Mutating a helical minibinder against an RH3 domain-containing protein

The target is an RH3 domain-containing protein, or a part of one: MVESKKIAKKKTTLAFDEDVYQILKLVSVYLNRDMTEIIEEAVVMWLVQNKEKMPKELQPKIEEIGKRFFPAK

The starting design is a minibinder of 94 residues: QMEKELLKIKKESKEILKEVESDPEVPLKAKRIARRVYLILEKKTLSALAAVAAAGGGGTKAGRRILSITLFEAIILFVVIFIFYMDAKRKAHQ

Modelled complex:
């Protein structure tokens, strides 16, 4: 497994309903992307889109993470 | 409120699905997968709202737990639909 040298990845276990897990797996195959990458991107995208609703202490962190996942063109 | 957020996510997901399904540049397979994702999101949303009502409402501890878990899954499914739409649009421009 290749990890980013800049940001160390942390392992965690998530539990999904069976139908959610199966559709995420199908999406993973269709997009040719790991399920964890899809889930990470989804969480980050939602946080970025909702940054203004988050505690002010978290907003700079959310902006920083968003730039890493979705670099500006 | 988490209930309102969940319903908003369901509504927005359906709107994006309509865009995906009406776009001739989106492959049929992508449209089918996006619809399946939406149907799961819809089913979970409606089931969760019913379970919250049975637990005594969204202000109860049990209700908040149900809504939190459901909201997390709904957000992921919502963004998956959006990614499908964006990915299909990118391929159509190649």
């Amino acid at each position: 497994m290749v990890e980013s040298k800049k940001i160390a990845k942390k392992k965690t276990t998530l539990a999904f309903d069976e139908d959610v897990y199966q559709i995420l797996k199908l999406v993973s195959v269709y997009l040719n992307r790991d399920m964890t990458e899809i889930i990470e991107e989804a969480v980050v995208m939602w946080l970025v889109q909702n940054k203004e609703k988050m505690p002010k202490e978290l907003q700079p962190k959310i902006e920083e993470i968003g730039k890493r996942f979705f670099p500006a063109k | 409120q988490m209930e309102k957020e969940l319903l908003k996510i369901k509504k927005e997901s359906k709107e994006i699905l309509k865009e995906v399904e009406s776009d001739p540049e989106v492959p049929l397979k992508a449209k089918r997968i996006a619809r399946r994702v939406y149907l799961i999101l819809e089913k979970k949303t409606l089931s969760a709202l019913a379970a919250v009502a049975a637990a005594g409402g969204g202000g109860t501890k049990a209700g908040r737990r149900i809504l939190s878990i459901t909201l997390f899954e709904a957000i992921i499914l919502f963004v998956v639909i959006f990614i499908f739409y964006m990915d299909a649009k990118r391929k159509a421009h190649q």

The site is mostly helical. Target V20, I23, L24, L26, V27, Y30 and L31 form one nonpolar stretch, and target I39, A42, M45 and W46 another. Nearby are the target's loop residues F16 and D17 and its helical residues D19, E41, Q49 and K53. The binder meets this surface mainly with helices 2 and 3.

All structures and binding effects here are computed, so however plausible, they remain unmeasured predictions. Each trial is compared with the parent, the best design up to that point. Target residues are always marked as such, and all others belong to the binder.

1. In helix 3, F72 rests on target F16, and I76 sits among target F16, L24, I39 and A42. What does F72M/I76L do? Predicted affinity falls sharply, and the starting design remains the parent. The variant cannot be placed reliably on the target. Both replacements are nonpolar, which suggests that shape matters here, though either could be responsible.

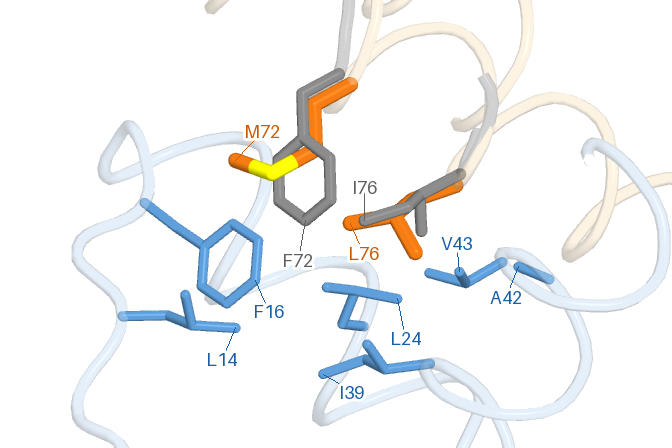
I76L and F72M, with old side chains in gray, new ones in orange, and target residues including F16, L24 and I39 in blue. Throughout, dashed lines are the polar contacts of just the one model drawn; the text counts only contacts that most of the models share.

2. R36, in helix 2, lies against target I23. How does R36F fare? It is expected to be a weaker binder and is dropped. No dependable model of the complex emerges. Arginine can touch a nonpolar neighbor with its stem while keeping its charged tip in water, an arrangement that a rigid ring may not reproduce.

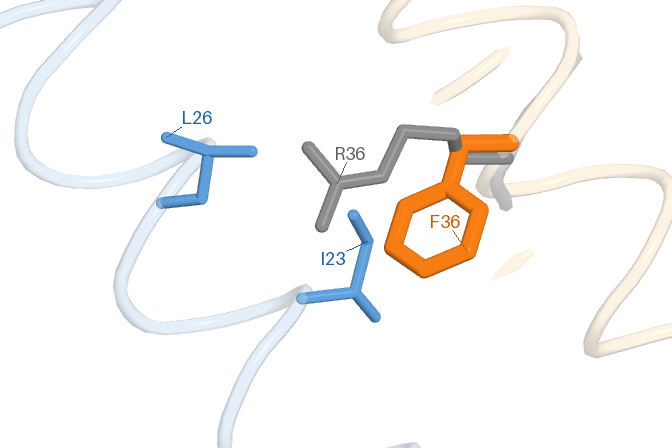
R36F beside target I23 and L26.

3. E5, in helix 1, forms a salt bridge with target K53. E73, in helix 3, touches target F16 and hydrogen-bonds to the backbone of target D17, close to that residue's negative charge. What follows from E5L/E73I? The pair is predicted to diminish binding greatly and is discarded. Its binding mode is uncertain, but neither new side chain can make the old polar interactions, which may explain the loss.

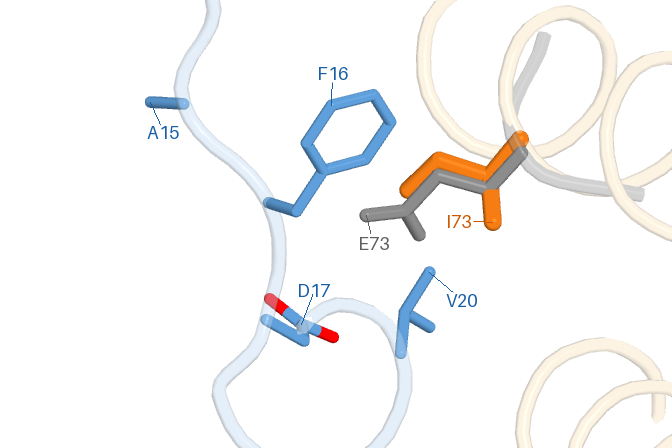
E73I, laid onto the parent's pose, near target F16, D17 and V20.

4. In helix 3, I83 only grazes target L31, R33, E41 and M45, while F84 lies across target V27, Y30 and L31. How does I83L/F84Y compare? It is far inferior by the score, so the parent stays. With no trustworthy structure, the cause is open: the tyrosine hydroxyl may be costly among nonpolar neighbors, or leucine's different branching may fit poorly.

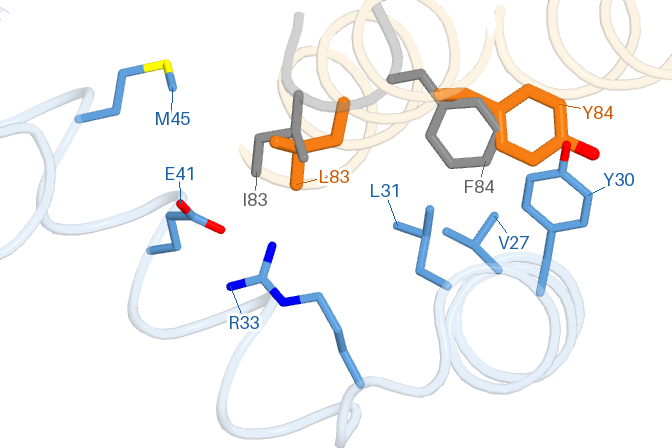
F84Y and I83L with target V27, Y30, L31 and M45.

5. K44, in helix 2, touches target V20 and forms a salt bridge with target D17. V79, in helix 3, meets target A42 and M45. What happens with K44A/V79G? Predicted affinity rises greatly, and this variant becomes the parent. A44 has no lasting contact, and G79 only brushes valine's former partners. Elsewhere, F78 gains target W46, I83 gains target A42 and D87 gains target L31, while E73 leaves target F16. Removing bulk may let helix 3 settle more favorably, although neither mutation can be credited alone.

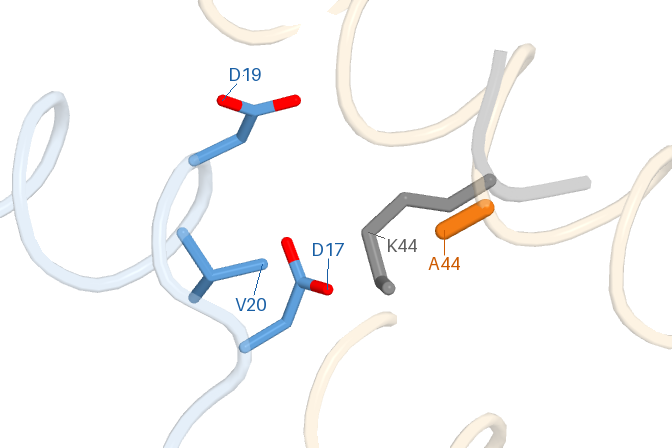
K44A near target D17, D19 and V20.

6. Along helix 3, F78 now contacts target W46 and Q49, and F82 contacts target M45. What is the effect of F78K/F82K? The pair is predicted to boost binding and is carried forward. K78 only skims target Q49 in this model, while K82 still lies on target M45. These positions may be partly exposed, suiting a side chain with a nonpolar stem and a charged end.

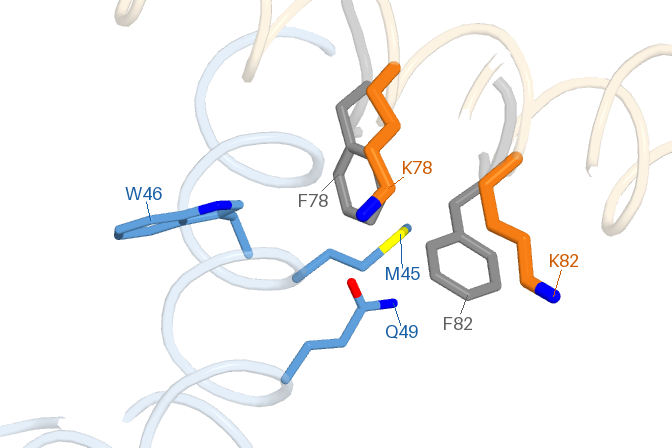
F82K and F78K with target M45, W46 and Q49.

7. K29, in helix 2, leans on target Y30, and V80, in helix 3, on target V27. Where does K29V/V80Q rank? It is expected to be a much weaker binder and is set aside. Its position on the target is unresolved. Burying a polar amide at position 80 is a plausible cause, but K29V may contribute.

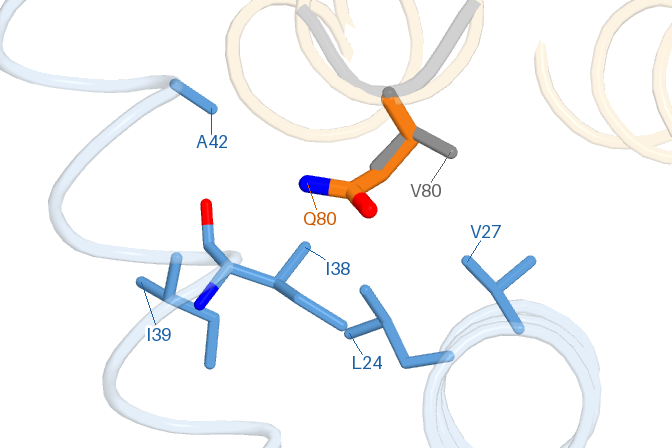
V80Q among target L24, V27, I38, I39 and A42.

8. K82, in helix 3, rests against target M45. Does K82M alter the prediction? Predicted affinity is about the same, and the parent keeps lysine. M82 touches the same target residue, suggesting that a long, flexible side chain serves here with or without a charge.

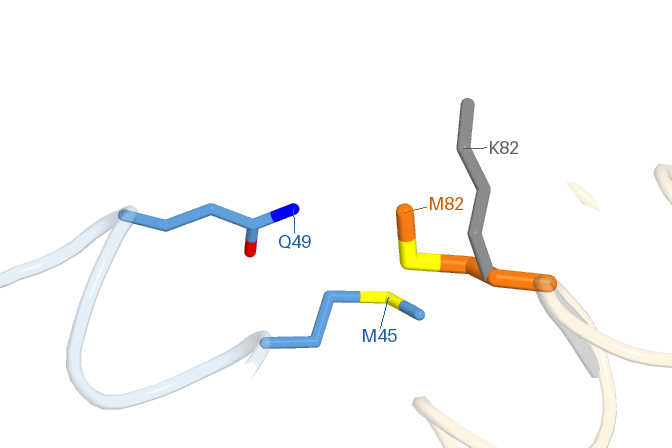
K82M beside target M45 and Q49.

9. I40, in helix 2, contacts target D19, V20 and I23, and I75, in helix 3, contacts target W46. What comes of I40W/I75L? Predicted affinity decreases steeply, and neither mutation is kept. W40 additionally reaches target D17, and L75 target V43. E73 gains target V20 and M86 gains target F70, but R36 loses target I23 and I76 loses target L24. The bulky indole or the reshaped position 75 may shift the helices, disturbing more than the new contacts repay.

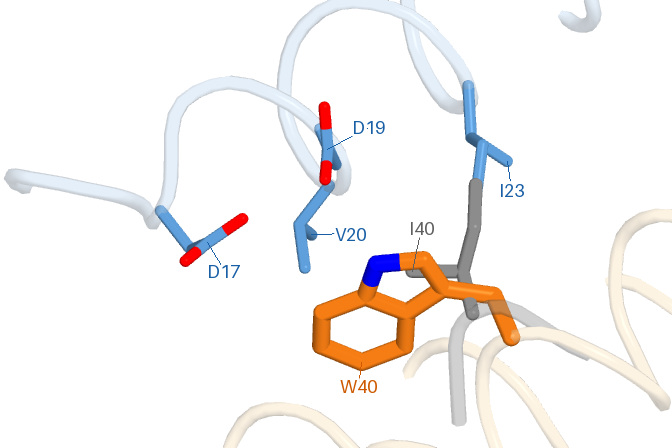
I40W with target D17, D19, V20 and I23.

10. F84, in helix 3, spans target V27, Y30 and L31. How does F84I perform? It is superior by the score and becomes the parent. Of those partners, I84 retains only target V27, so the contacts alone do not explain the gain. A compact side chain may fit this spot with less strain than an aromatic ring.

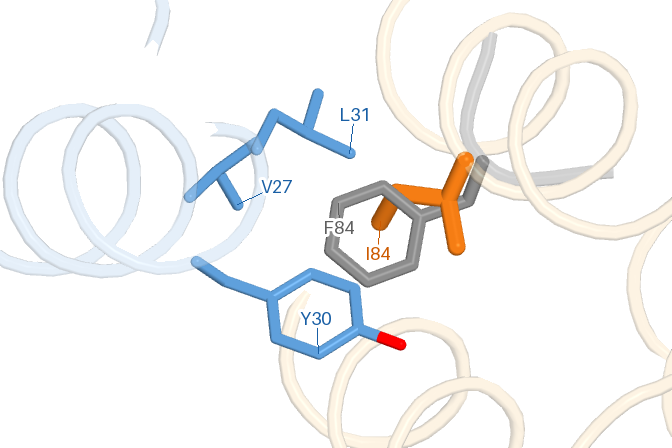
F84I facing target V27, Y30 and L31.

11. In helix 2, K29 touches target Y30 and R36 touches target I23. What does K29E/R36L bring? Predicted affinity holds roughly steady, and the parent is retained. E29 still lies on target Y30, while L36 makes only glancing contact with target I23 and L26. The contact at position 29 probably depends more on the side chain's stem than on its charge.

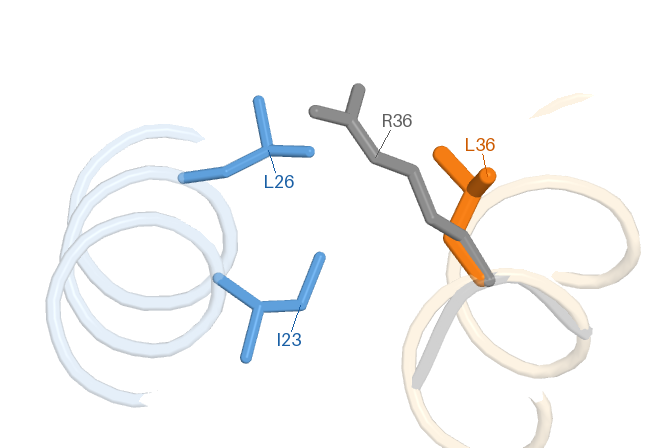
R36L near target I23 and L26.

12. V37, also in helix 2, meets target I23, while K29 lies on target Y30. How does K29E/V37T turn out? It is about level with the parent by the score and is not adopted. E29 again keeps its partner, and T37 lightly touches target I23 and V27. Threonine's resemblance to valine in shape may make it tolerable.

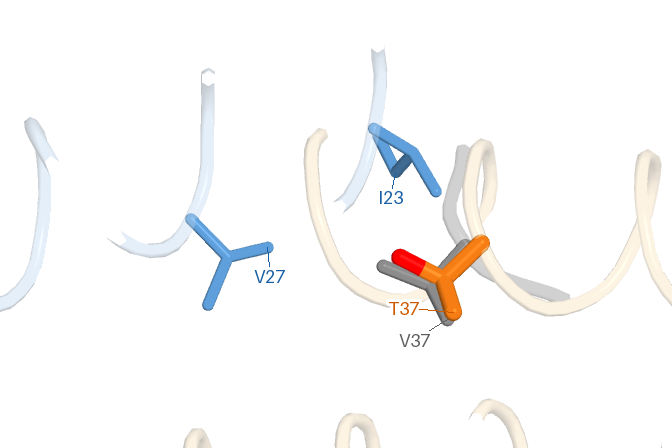
V37T beside target I23 and V27.

13. K8, in helix 1, sits near the like charge of target K53, and I40, in helix 2, covers target D19, V20 and I23. What results from K8W/I40N? Predicted binding is essentially unchanged, so the parent stays. W8 finds no stable partner, while N40 hydrogen-bonds to the backbone of target D19 and still touches target V20 and I23. M86 gains target M45 as R36 loses target I23, so gains and losses may cancel.

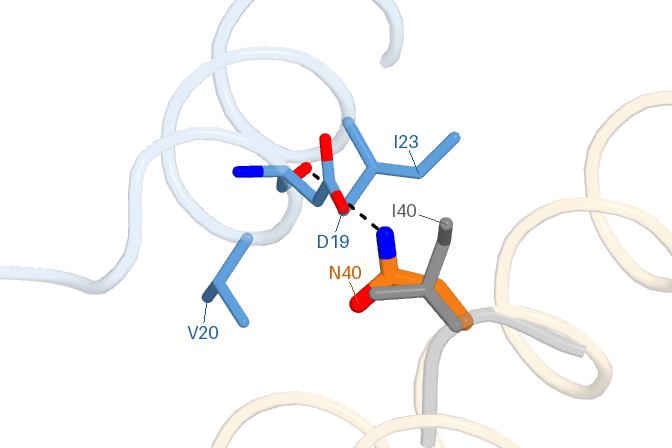
I40N with target D19, V20 and I23.

14. I33, in helix 2, contacts target L26 and Y30, and D87, in helix 3, contacts target L31. What does I33L/D87E change? The variant is expected to bind about as well as the parent and is not kept. L33 meets target V27 and Y30, E87 stays on target L31, and K29 loses target Y30. Both mutations conserve side-chain chemistry, which may be why the rearrangement is tolerated.

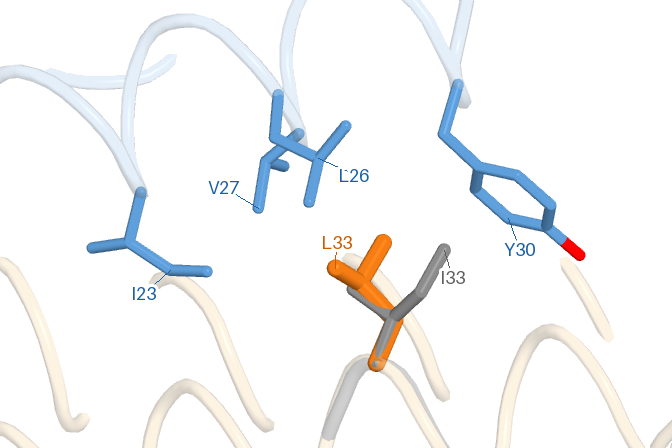
I33L among target I23, L26, V27 and Y30.

15. I76, in helix 3, now sits against target F16, L24 and I39, and I33 against target L26 and Y30. How does I33L/I76V fare? Predicted affinity hardly moves, and the parent stands. L33 adds target V27. V76 gives up target F16, but E73 picks it up and F72 reaches target V43, so neighbors may compensate for the smaller side chain.

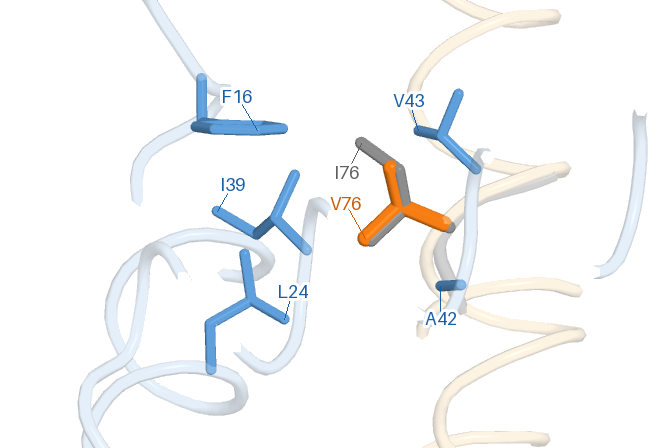
I76V with target F16, L24, I39, A42 and V43.

16. In helix 3, E73 hydrogen-bonds to the backbone of target D17, and I75 lies on target W46. What is predicted for E73K/I75K? It is inferior by the score and is dropped. K73 trades the backbone bond for a salt bridge with target D17, K75 remains on target W46, and I76 gains target V43. The salt bridge may not repay the lost hydrogen bond, or lysine may cover the indole less well than isoleucine.

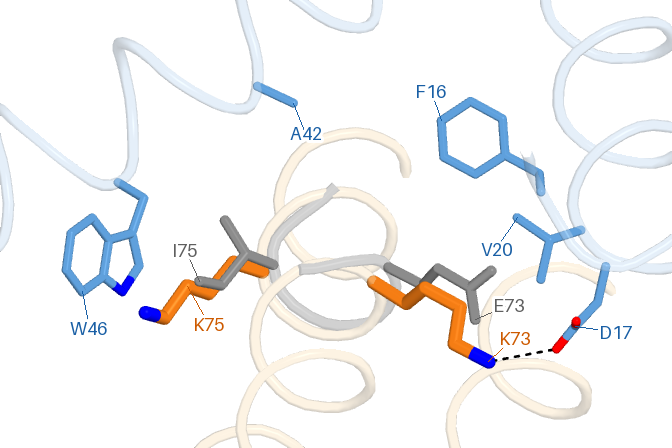
E73K and I75K near target F16, D17 and W46.

17. Neither I16, in helix 1, nor A34, in helix 2, touches the target consistently. Does I16V/A34S matter? Predicted affinity stays much the same, and the parent is unchanged. The new residues also lack lasting target contacts, which probably explains the result. A hydrogen bond appears between K82 and target Q49 without evident benefit.

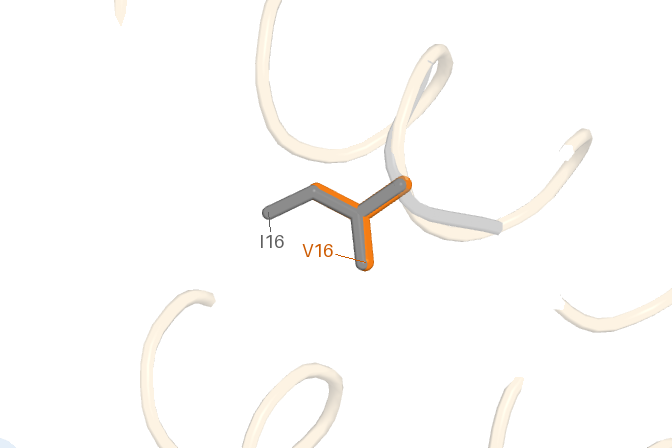
I16V, with no target residue near enough to be drawn.

18. In helix 3, I75 contacts target W46 and I84 contacts target V27. What happens with I75T/I84F? Predicted affinity falls a long way, and the pair is discarded. T75 stays on target W46 and F84 regains target Y30 and L31, but I76 loses target F16. Reversing trial 10 probably accounts for some of the loss, and a smaller, more polar residue at position 75 may add to it.

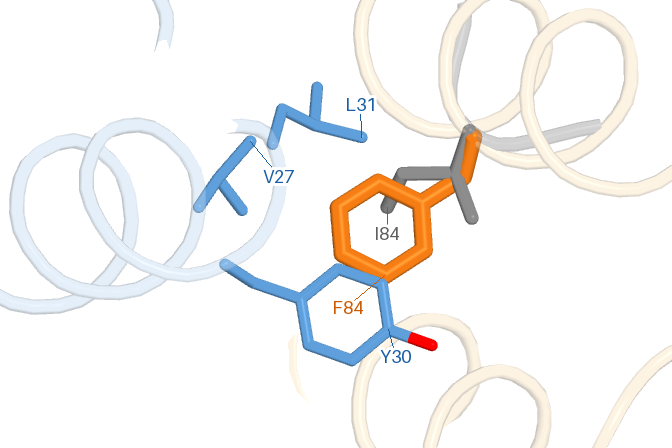
I84F facing target V27, Y30 and L31.

19. I40, in helix 2, lies on target D19, V20 and I23, while M86, in helix 3, just brushes target E41 and M45. How does I40T/M86R compare? It is comparable by the score and does not replace the parent. T40 keeps the same partners. R86 forms a salt bridge with target E41 but approaches the positive target R33, so attraction and repulsion may offset each other. K82 also gains a hydrogen bond to target Q49, and R36 loses target I23.

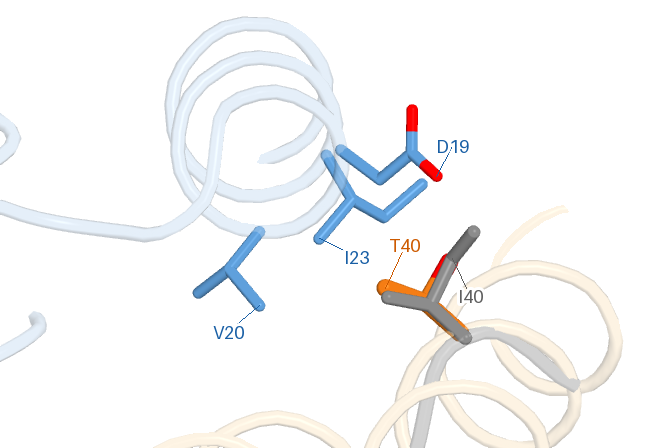
I40T beside target D19, V20 and I23.

The best design overall comes from trial 10. It carries K44A/F78K/V79G/F82K/F84I and is expected to be a much stronger binder than the starting design.

Its sequence is: QMEKELLKIKKESKEILKEVESDPEVPLKAKRIARRVYLILEKATLSALAAVAAAGGGGTKAGRRILSITLFEAIILKGVIKIIYMDAKRKAHQ

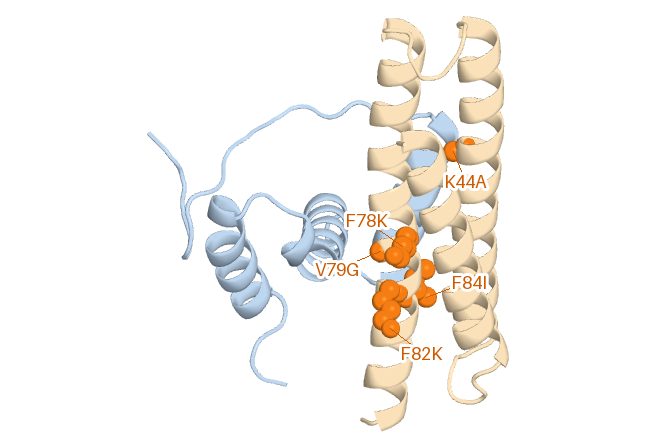
The whole final complex, with the target in pale blue, the binder in pale orange, and side chains that differ from the start as orange spheres.

Against this target, the predictions favor a compact nonpolar face on helix 3: I75 on target W46, I76 among target F16, L24 and I39, L77 on target V20, and V80 and I84 on target V27. The preference for isoleucine over phenylalanine at position 84 is the one gain traced to a single mutation. Small residues at positions 44 and 79 are favored as a pair, as are lysines at 78 and 82, though methionine serves equally at 82.

Helix 2 covers target I23, L26 and Y30, chiefly through I33, V37 and I40, and it tolerates several substitutions of modest size, including polar ones at 37 and 40. The best model also keeps a salt bridge from K43 to target D19, and hydrogen bonds from E73 to the backbone of target D17 and from K78 to target Q49.

The predictions disfavor phenylalanine at 36 and 84. Less certainly, because these mutations come in pairs, they also disfavor tryptophan at 40, tyrosine at 84, polar residues at 75 or 80, replacement of E73, and F72M/I76L. Throughout, a good fit appears to matter more than extra contacts.